Fitting a nanobody to a mixed surface on a DUF835 protein

A protein surface that mixes hydrocarbon side chains, charged groups and exposed backbone poses a problem of balance. A binder gains by covering the hydrocarbon, but each polar group it buries gives up water and needs a new partner. The target here, a DUF835 domain-containing protein from Thermococcus, presented such a surface to a nanobody of 124 residues. All structures and outcomes below were computed, and none was measured in a laboratory.

The target sequence was: MLFINSEDLLMGYSVFFSLPVVGLLRIGKMFKSFKEDNRVKVSLEPGGYLYPSLNLDPIFTLLKDRDILVIGRNAPLFEKYGIPALWISKVEKENTISPTDLVKLHYLAINSVTEDSVLILDGIEYLILENGFESVFKFLVHLKDHILMKKAIFIVVVDERALEKRHIFLLEREFERISPAY

The starting nanobody was: QVQLQESGGGLVQAGESLRLSCAASGGTSSLKTMGWFRQAPGKEREFVASIFLIVGHTYAMDFVKGRFTISRDNSKNTLYLQMNSLKPEDTAVYYCAARKGPSLNGRVEDYDYWGQGTQVTVSS

Predicted complex (target, then binder):
């Protein structure tokens, strides 16, 4: 009769369960920039994508020469990249959109992008707080369909720590998860 | 076809002000961003300022910040550049430019349409 050391078995299970398998499953599609006809292009087809990081520097580095519109909570940070940004805020200013006015957000988005444009929506957590998840999800899917008809790219920025896991999974049914590849 | 026509250039003294205009015609509903560039003798064309036409968000180079103001009147399809506190180094041909995409960046190759330019000369 052979005895297995309980510490070795526990260590074996610990090593197995501590492998970064979950992290690999959540990385998503890698994308990169490249040059074509003296223009910077991105290796993404027209469609809706989910970017699960608040660090937008990789996106702006890879897409700096593209036609980008940002709508979000961090609008002032985008000025250094020469990117037009609309601020989601209750503050009354010309370049703001109320977080409860999803109709205006939709209108400005579809009238601002063209073929090969990139729309970045930052701060859906704030929209969800103000409107509820169901309303924002319907809004995102409807907007995605119109952006796809324009043959443009729609990137939704999320903070996964601020959303319920079931909401993240619902978003992933409609939006393909992506990560930058340098 | 989109056509851009600048006006308002001329000879002024240092410290004075001048307002440039750019009238846009032909298919202007496709335009999302307009801007001003300038080219001094012997230099490359350089970005001055741009505006996102939908909501009026602007972007400008630091060397003109506080002195030049870009604006637009969408009802007249006209872009403006108000230039205050002019200096001799502002002497250049000023060009109006427009593009179909929303980006405010100042890369010359990203602008689809150009005017013929208007001369601004600032004497000391």
């Amino acid at each position: 009769m052979l005895f297995i050391n309980s510490e070795d078995l526990l260590m074996g299970y610990s090593v197995f369960f501590s492998l970064p398998v979950v992290g690999l499953l959540r990385i998503g599609k890698m994308f990169k920039s490249f040059k074509e006809d003296n223009r910077v292009k991105v290796s993404l087809e027209p469609g809706g994508y989910l970017y699960p990081s608040l660090n937008l520097d990789p996106i702006f580095t890879l897409l700096k020469d593209r036609d980008i519109l940002v709508i979000g909570r961090n609008a002032p940070l985008f000025e250094k990249y020469g990117i037009p940004a609309l601020w989601i805020s209750k503050v009354e200013k010309e370049n703001t959109i109320s977080p409860t006015d999803l109709v205006k957000l939709h209108y400005l988005a579809i009238n601002s992008v063209t073929e090969d444009s990139v729309l970045i929506l930052d701060g859906i957590e704030y929209l969800i707080l103000e409107n509820g998840f169901e309303s924002v999800f319907k809004f995102l899917v409807h907007l995605k369909d119109h952006i796809l008809m324009k043959k443009a790219i729609f990137i939704v920025v999320v903070d996964e720590r601020a959303l319920e896991k079931r909401h993240i999974f619902l978003l992933e049914r409609e939006f393909e998860r992506i990560s930058p590849a340098y | 076809q989109v056509q851009l026509q600048e006006s308002g250039g001329g000879l002024v003294q240092a410290g004075e002000s001048l307002r440039l205009s750019c009238a846009a015609s032909g298919g202007t509903s496709s335009l999302k961003t307009m801007g001003w560039f300038r080219q001094a003798p012997g230099k490359e064309r350089e970005f001055v300022a741009s505006i996102f036409l939908i909501v009026g968000h602007t972007y400008a180079m630091d060397f003109v910040k506080g002195r030049f103001t870009i604006s637009r009147d969408n009802s007249k399809n006209t872009l403006y550049l108000q230039m205050n506190s002019l200096k001799p180094e502002d002497t250049a041909v000023y060009y109006c430019a427009a593009r179909k995409g929303p980006s405010l960046n100042g890369r010359v190759e990203d602008y689809d349409y150009w005017g013929q330019g208007t001369q601004v000369t600032v004497s000391s």

Numbering runs sequentially along each chain rather than by an antibody scheme, and all mutations were in the binder. At the start, Phe52, Val55 and His57 of the binder's second complementarity-determining region (CDR2) covered a nonpolar patch formed by target Leu69, Pro84, Ala85 and Leu86. Its CDR3 made backbone hydrogen bonds with target Gly82 and salt bridges with target Asp65 and Asp67, while Lys32 in its CDR1 rested against target Ser112.

The first candidate carried K100H/G101H/D110W. On this prediction, the mutations would make binding much weaker. The original residues had only grazed target Thr114, Asp67 and Arg39, yet the mutant could not be placed reliably on the target. Such light contacts did not explain the loss, and no single mutation could be blamed.

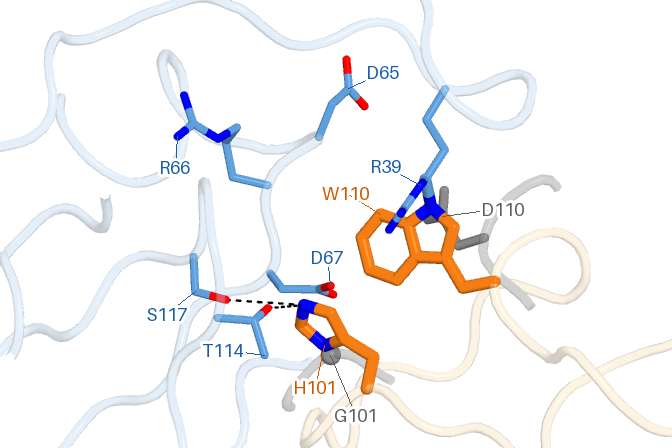
G101H and D110W are shown near target Arg39, Asp67 and Thr114, with old side chains in gray, new ones in orange and target residues in blue. Dashes in these pictures mark polar contacts in a single prediction; the discussion ignores those that don't recur across predictions.

The binder bearing G56N/P102H/L104V was predicted to engage the target far less tightly than the starting design did. Binder Pro102 had lain against target Asp67 and Leu69, and binder Leu104 had covered target Pro84 while bonding to the Gly82 backbone. Binder Gly56 had scarcely reached the target. No dependable binding arrangement remained, perhaps because the CDR3 packing was disturbed.

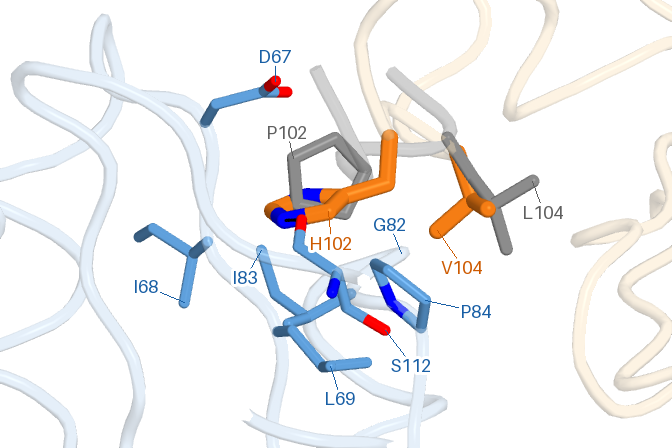
P102H and L104V are shown with target Asp67, Leu69, Gly82 and Pro84.

Relative to the starting design, N105K made the nanobody a better predicted binder. The asparagine had shared a backbone hydrogen bond with target Gly82, whereas the lysine bonded to the backbone of target Asp65. A long, positive side chain plausibly suited this acidic stretch. This candidate became the best design so far.

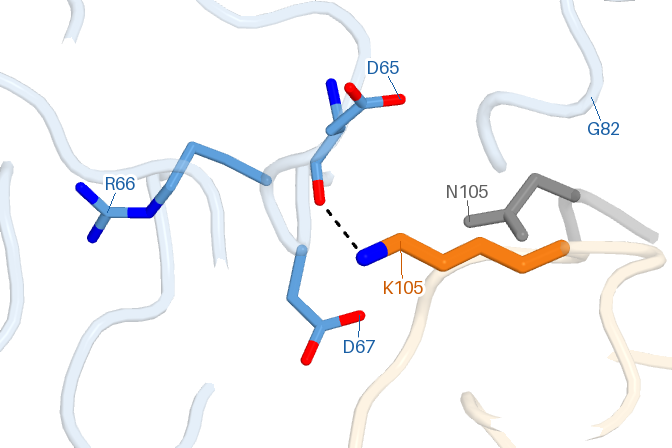
N105K is shown with target Asp65, Arg66, Asp67 and Gly82.

Adding K32R would, by the prediction, leave binding about the same. The lysine had touched target Ser112 and Thr114. Arginine stayed against Ser112 and hydrogen-bonded to the backbone of target Asn111, but binder Ile54 lost its own contact with Ser112. The gain and loss may have cancelled, and the mutation was not kept.

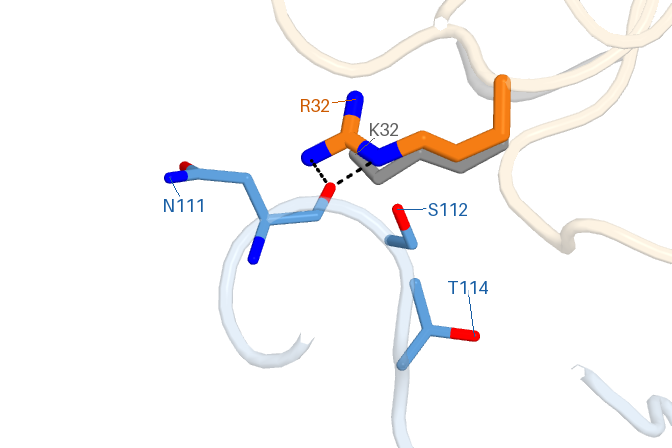
K32R is shown beside target Asn111, Ser112 and Thr114.

The candidate bearing F52V was expected to hold the target much less tightly than the best design so far. Phenylalanine had spanned target Leu69, Pro84 and Ser112, of which the smaller valine reached only Pro84. The salt bridge from binder Arg72 to target Glu94 also disappeared, as did the backbone bond from binder Leu104 to target Gly82. In this sequence, removing the ring appeared to unsettle the wider interface, and the phenylalanine stayed.

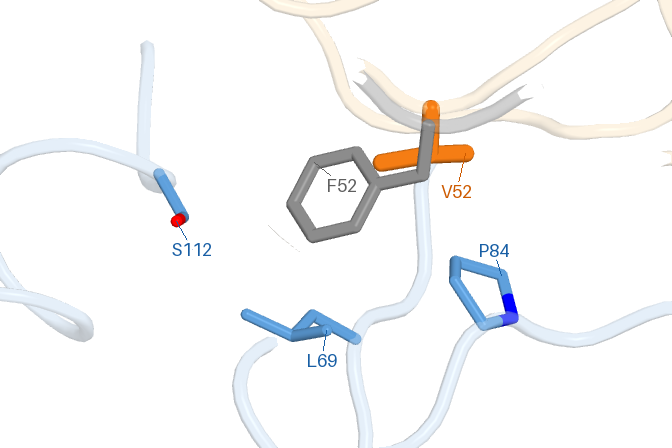
F52V is shown against target Leu69, Pro84 and Ser112.

Compared with the best design so far, I54Y gave a far poorer predicted binder. Isoleucine in this CDR2 position had fitted against target Asn111 and Ser112, whereas tyrosine lay on Leu108 of the same helix. Binder Lys32 gained a hydrogen bond to the target Asn111 backbone, but this did not compensate. The ring may have been too bulky for the isoleucine's place.

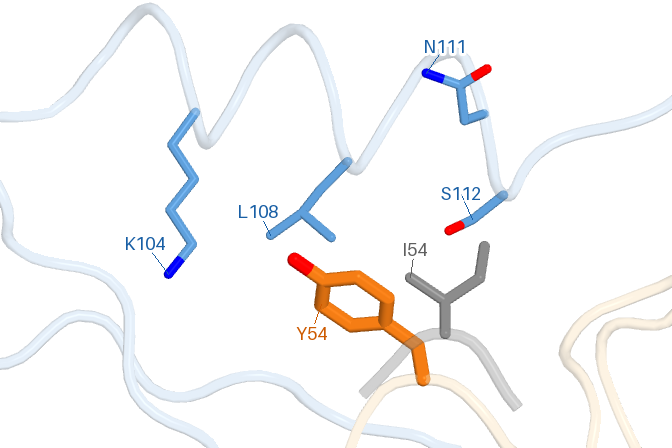
I54Y is shown with target Leu108, Asn111 and Ser112.

On the next prediction, I54F would make binding much weaker. Phenylalanine also left target Asn111 and Ser112, settling against Tyr107 and Leu108. New hydrogen bonds from binder Lys32 and His57 to target Asn111 and Asn95, respectively, did not rescue it. Since both aromatic residues fared badly, ring size or shape was a likelier cause than the tyrosine hydroxyl, and isoleucine was retained.

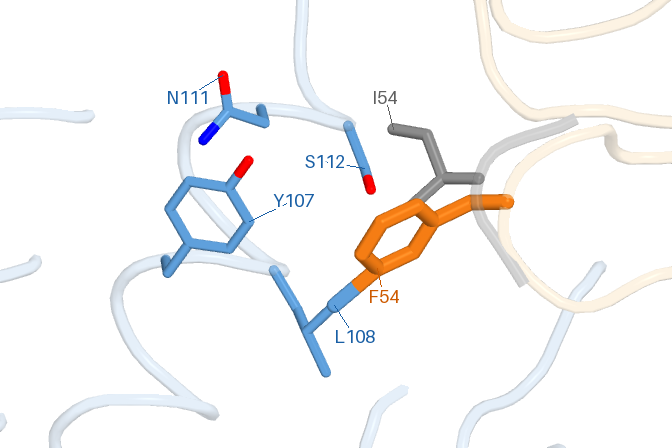
I54F is shown with target Tyr107, Leu108, Asn111 and Ser112.

The binder carrying F52H/I54S/K105A was modelled as engaging the target far less tightly than the best design so far. It had no well-defined position on the target. Polar residues had replaced the hydrophobic CDR2 side chains facing target Leu69, Pro84, Asn111 and Ser112, and alanine had replaced the lysine bonded to target Asp65. Any of these changes could have contributed.

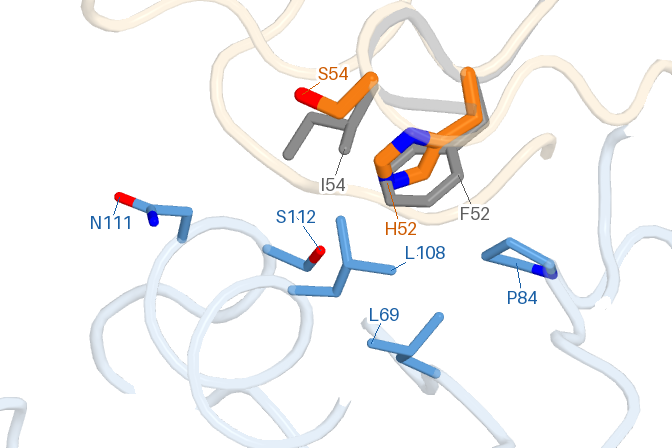
F52H and I54S, laid onto the earlier design's pose, are shown with target Leu69, Pro84, Asn111 and Ser112.

Relative to the best design so far, S103K made the nanobody a better predicted binder. The CDR3 serine had touched target Asp67 and hydrogen-bonded to the backbone of target Ile68. Lysine instead formed a salt bridge with Asp67, and binder Lys105 gained a backbone bond with target Gly82. Charge pairing and a better-seated loop may both have helped. S103K was carried forward with N105K.

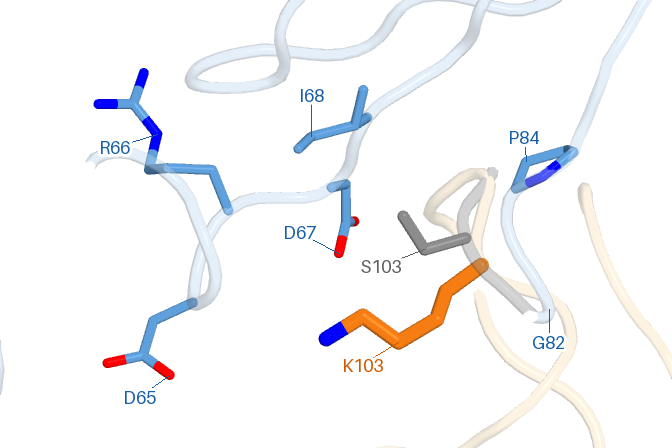
S103K is shown with target Asp67, Ile68 and Gly82.

F52V was then tried in this new background, where it was predicted to make binding stronger. Phenylalanine had touched target Leu69 and Pro84, and valine again reached only Pro84. This time, however, binder Val55 moved from target Leu108 onto Leu69. Binder Lys32 also bonded to the target Asn111 backbone and binder His57 met target Asn95, although binder Tyr59 lost its packing with target Gly82 and binder Lys105 lost its bond there. Because the two backgrounds differed only by S103K, the effect of valine apparently depended on that residue in another loop. F52V was kept.

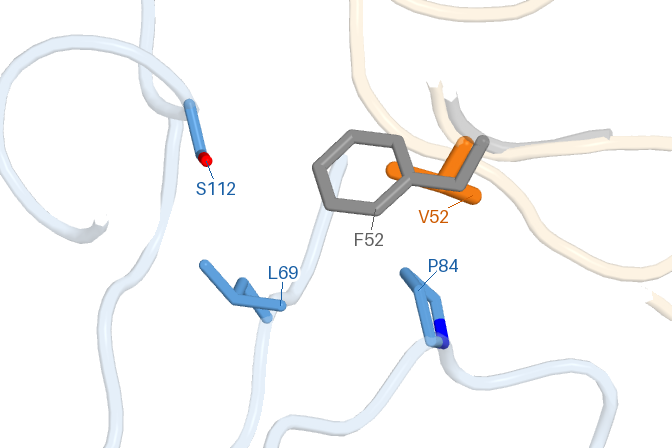
F52V is shown with target Leu69, Pro84 and Ser112.

The candidate with K103N was computed to bind far less tightly than the best design so far. With F52V in place, binder Lys103 no longer showed its salt bridge and merely brushed target Gly82 and Pro84. Even so, asparagine left the complex without a reliable geometry. The contacts did not explain this, although the positive charge may have mattered at longer range.

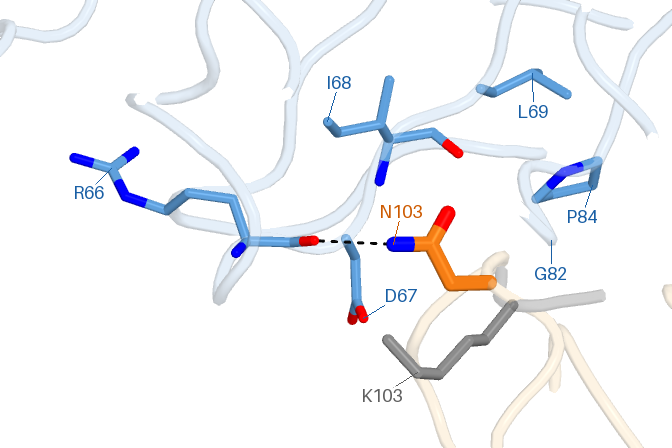
K103N is shown near target Asp67, Gly82 and Pro84.

Against the best design so far, G56Y/H57F/K105H produced a much poorer predicted binder. Binder His57 had contacted target Pro84, Ala85 and Asn95 and hydrogen-bonded to the Ala85 backbone, while the other two residues made only glancing contact. No convincing complex emerged. Adjacent aromatic rings might have crowded CDR2, but their effect could not be separated from the loss of the lysine.

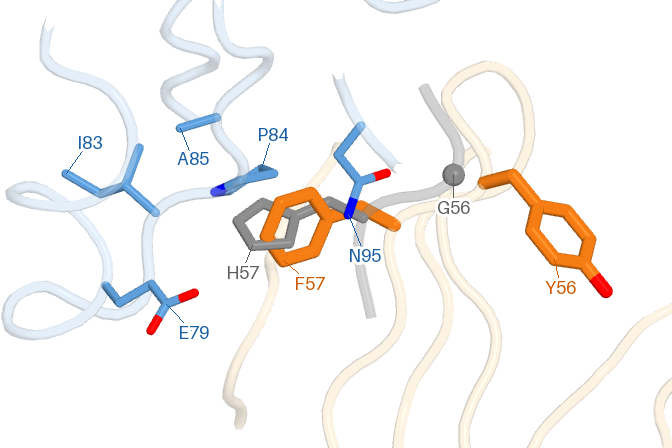
H57F and G56Y are shown with target Pro84, Ala85 and Asn95.

According to the prediction, K32N/G56T/K103V would weaken binding greatly. The mutations replaced binder Lys32, which had bonded to the target Asn111 backbone and leaned on target Thr114, along with two residues that hardly met the target. The nanobody's placement became uncertain. This agreed with the earlier sensitivity of binder Lys103 without establishing it as the cause.

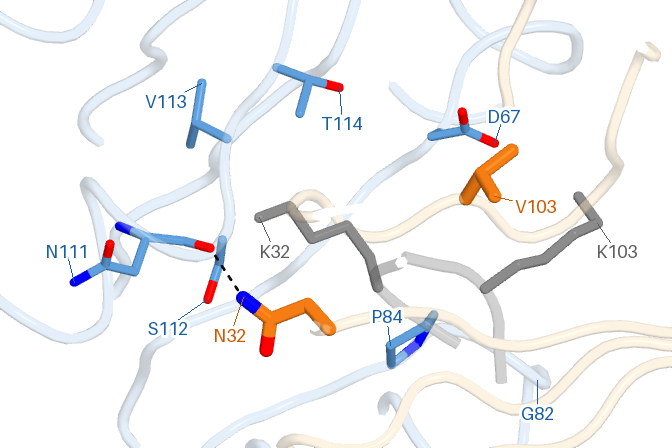
K32N and K103V are shown with target Gly82, Pro84, Asn111 and Thr114.

The binder bearing T58P was expected to engage the target less tightly than the best design so far. Threonine had skimmed target Glu79 and Glu94, and proline skimmed only Glu94, a difference that explained little. Proline lacks an amide hydrogen and restricts the backbone, so it may have strained CDR2 beside binder His57.

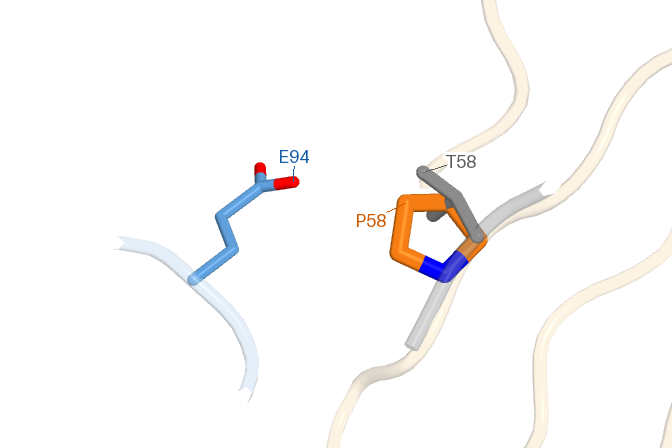
T58P is shown near target Glu94.

Relative to the same best design, K32S/G56S/K100R made the nanobody a poorer predicted binder. Binder Ser56 rested against target Glu94, and binder Arg100, like the lysine before it, only just reached target Thr114. The short Ser32 of the binder lost the hydrogen bond to target Asn111 and the close fit against Thr114. That loss was a plausible cause, though it was not tested alone.

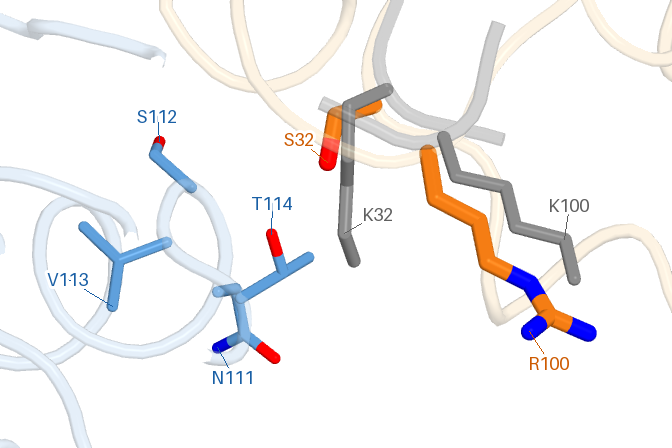
K32S and K100R are shown with target Asn111, Ser112 and Thr114.

On its prediction, K32R/G56R/T58A would make binding stronger. Where glycine had offered almost no contact, binder Arg56 formed a salt bridge with target Glu94. Binder Arg32 preserved the bond to the target Asn111 backbone and lay along target Ser112 and Thr114, despite approaching the like charge of target Lys150. Binder Ala58 made no lasting contact. The salt bridge was an attractive explanation, since K32R had been neutral in an earlier background, but the gain could be assigned only to the set. All three were carried forward.

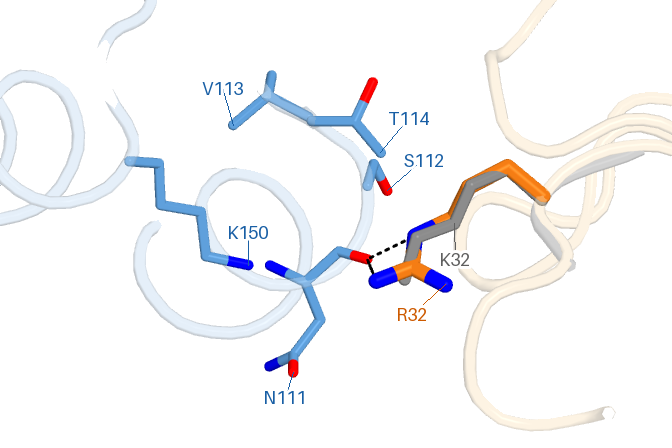
K32R is shown with target Asn111, Ser112, Thr114 and Lys150.

The candidate bearing L104M was predicted to hold the target less tightly than this new best design. Methionine touched target Glu79, Gly82, Ile83 and Pro84, just as leucine had, but the backbone hydrogen bond with Gly82 was lost. The branched leucine may have positioned the loop better than the more flexible methionine, and it was retained.

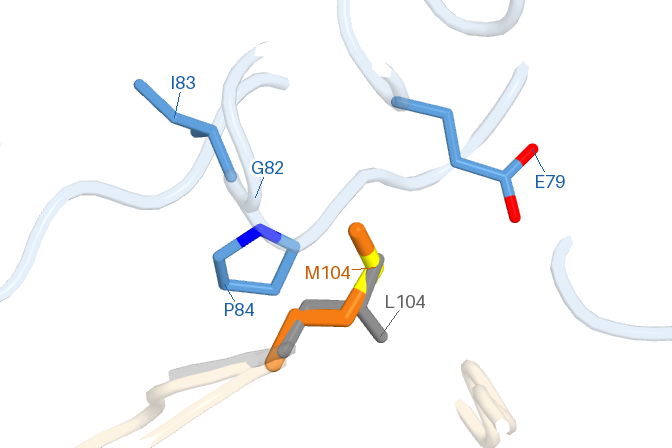
L104M is shown against target Glu79, Gly82, Ile83 and Pro84.

The best design overall carried K32R/F52V/G56R/T58A/S103K/N105K. It was predicted to bind far better than the starting nanobody, and its interface was modelled with confidence.

Its sequence was: QVQLQESGGGLVQAGESLRLSCAASGGTSSLRTMGWFRQAPGKEREFVASIVLIVRHAYAMDFVKGRFTISRDNSKNTLYLQMNSLKPEDTAVYYCAARKGPKLKGRVEDYDYWGQGTQVTVSS

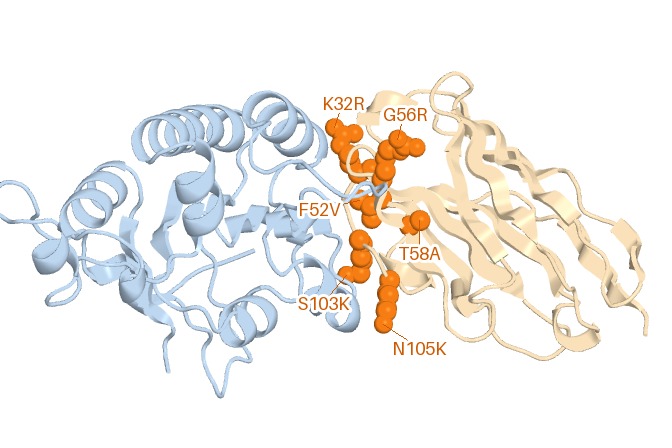
The whole final complex is shown with the target in pale blue, the binder in pale orange and the side chains that differ from the start as orange spheres.

Taken together, the predictions favored compact aliphatic side chains on the target's nonpolar surface: binder Val52 on target Pro84, Val55 on target Leu69 and Leu86, and Ile54 on target Leu108 and neighboring Asn111. Binder His57 and Leu104 combined packing with hydrogen bonds to the target backbone at Ala85 and Gly82, respectively. Around this core, the predictions favored long, positive binder side chains, with Arg56 facing target Glu94, Arg99 facing target Asp67, and lysine or arginine at position 32 reaching the target Asn111 backbone. Lysines at binder positions 103 and 105 were also preferred, although their final contacts did not show why.

The predictions argued against aromatic rings at binder position 54, proline at 58, asparagine at 103 and methionine at 104, and every combination that removed a lysine at 103 or 105 fared badly. They favored valine at position 52 only once the binder had Lys103, so those two residues were best treated as a pair.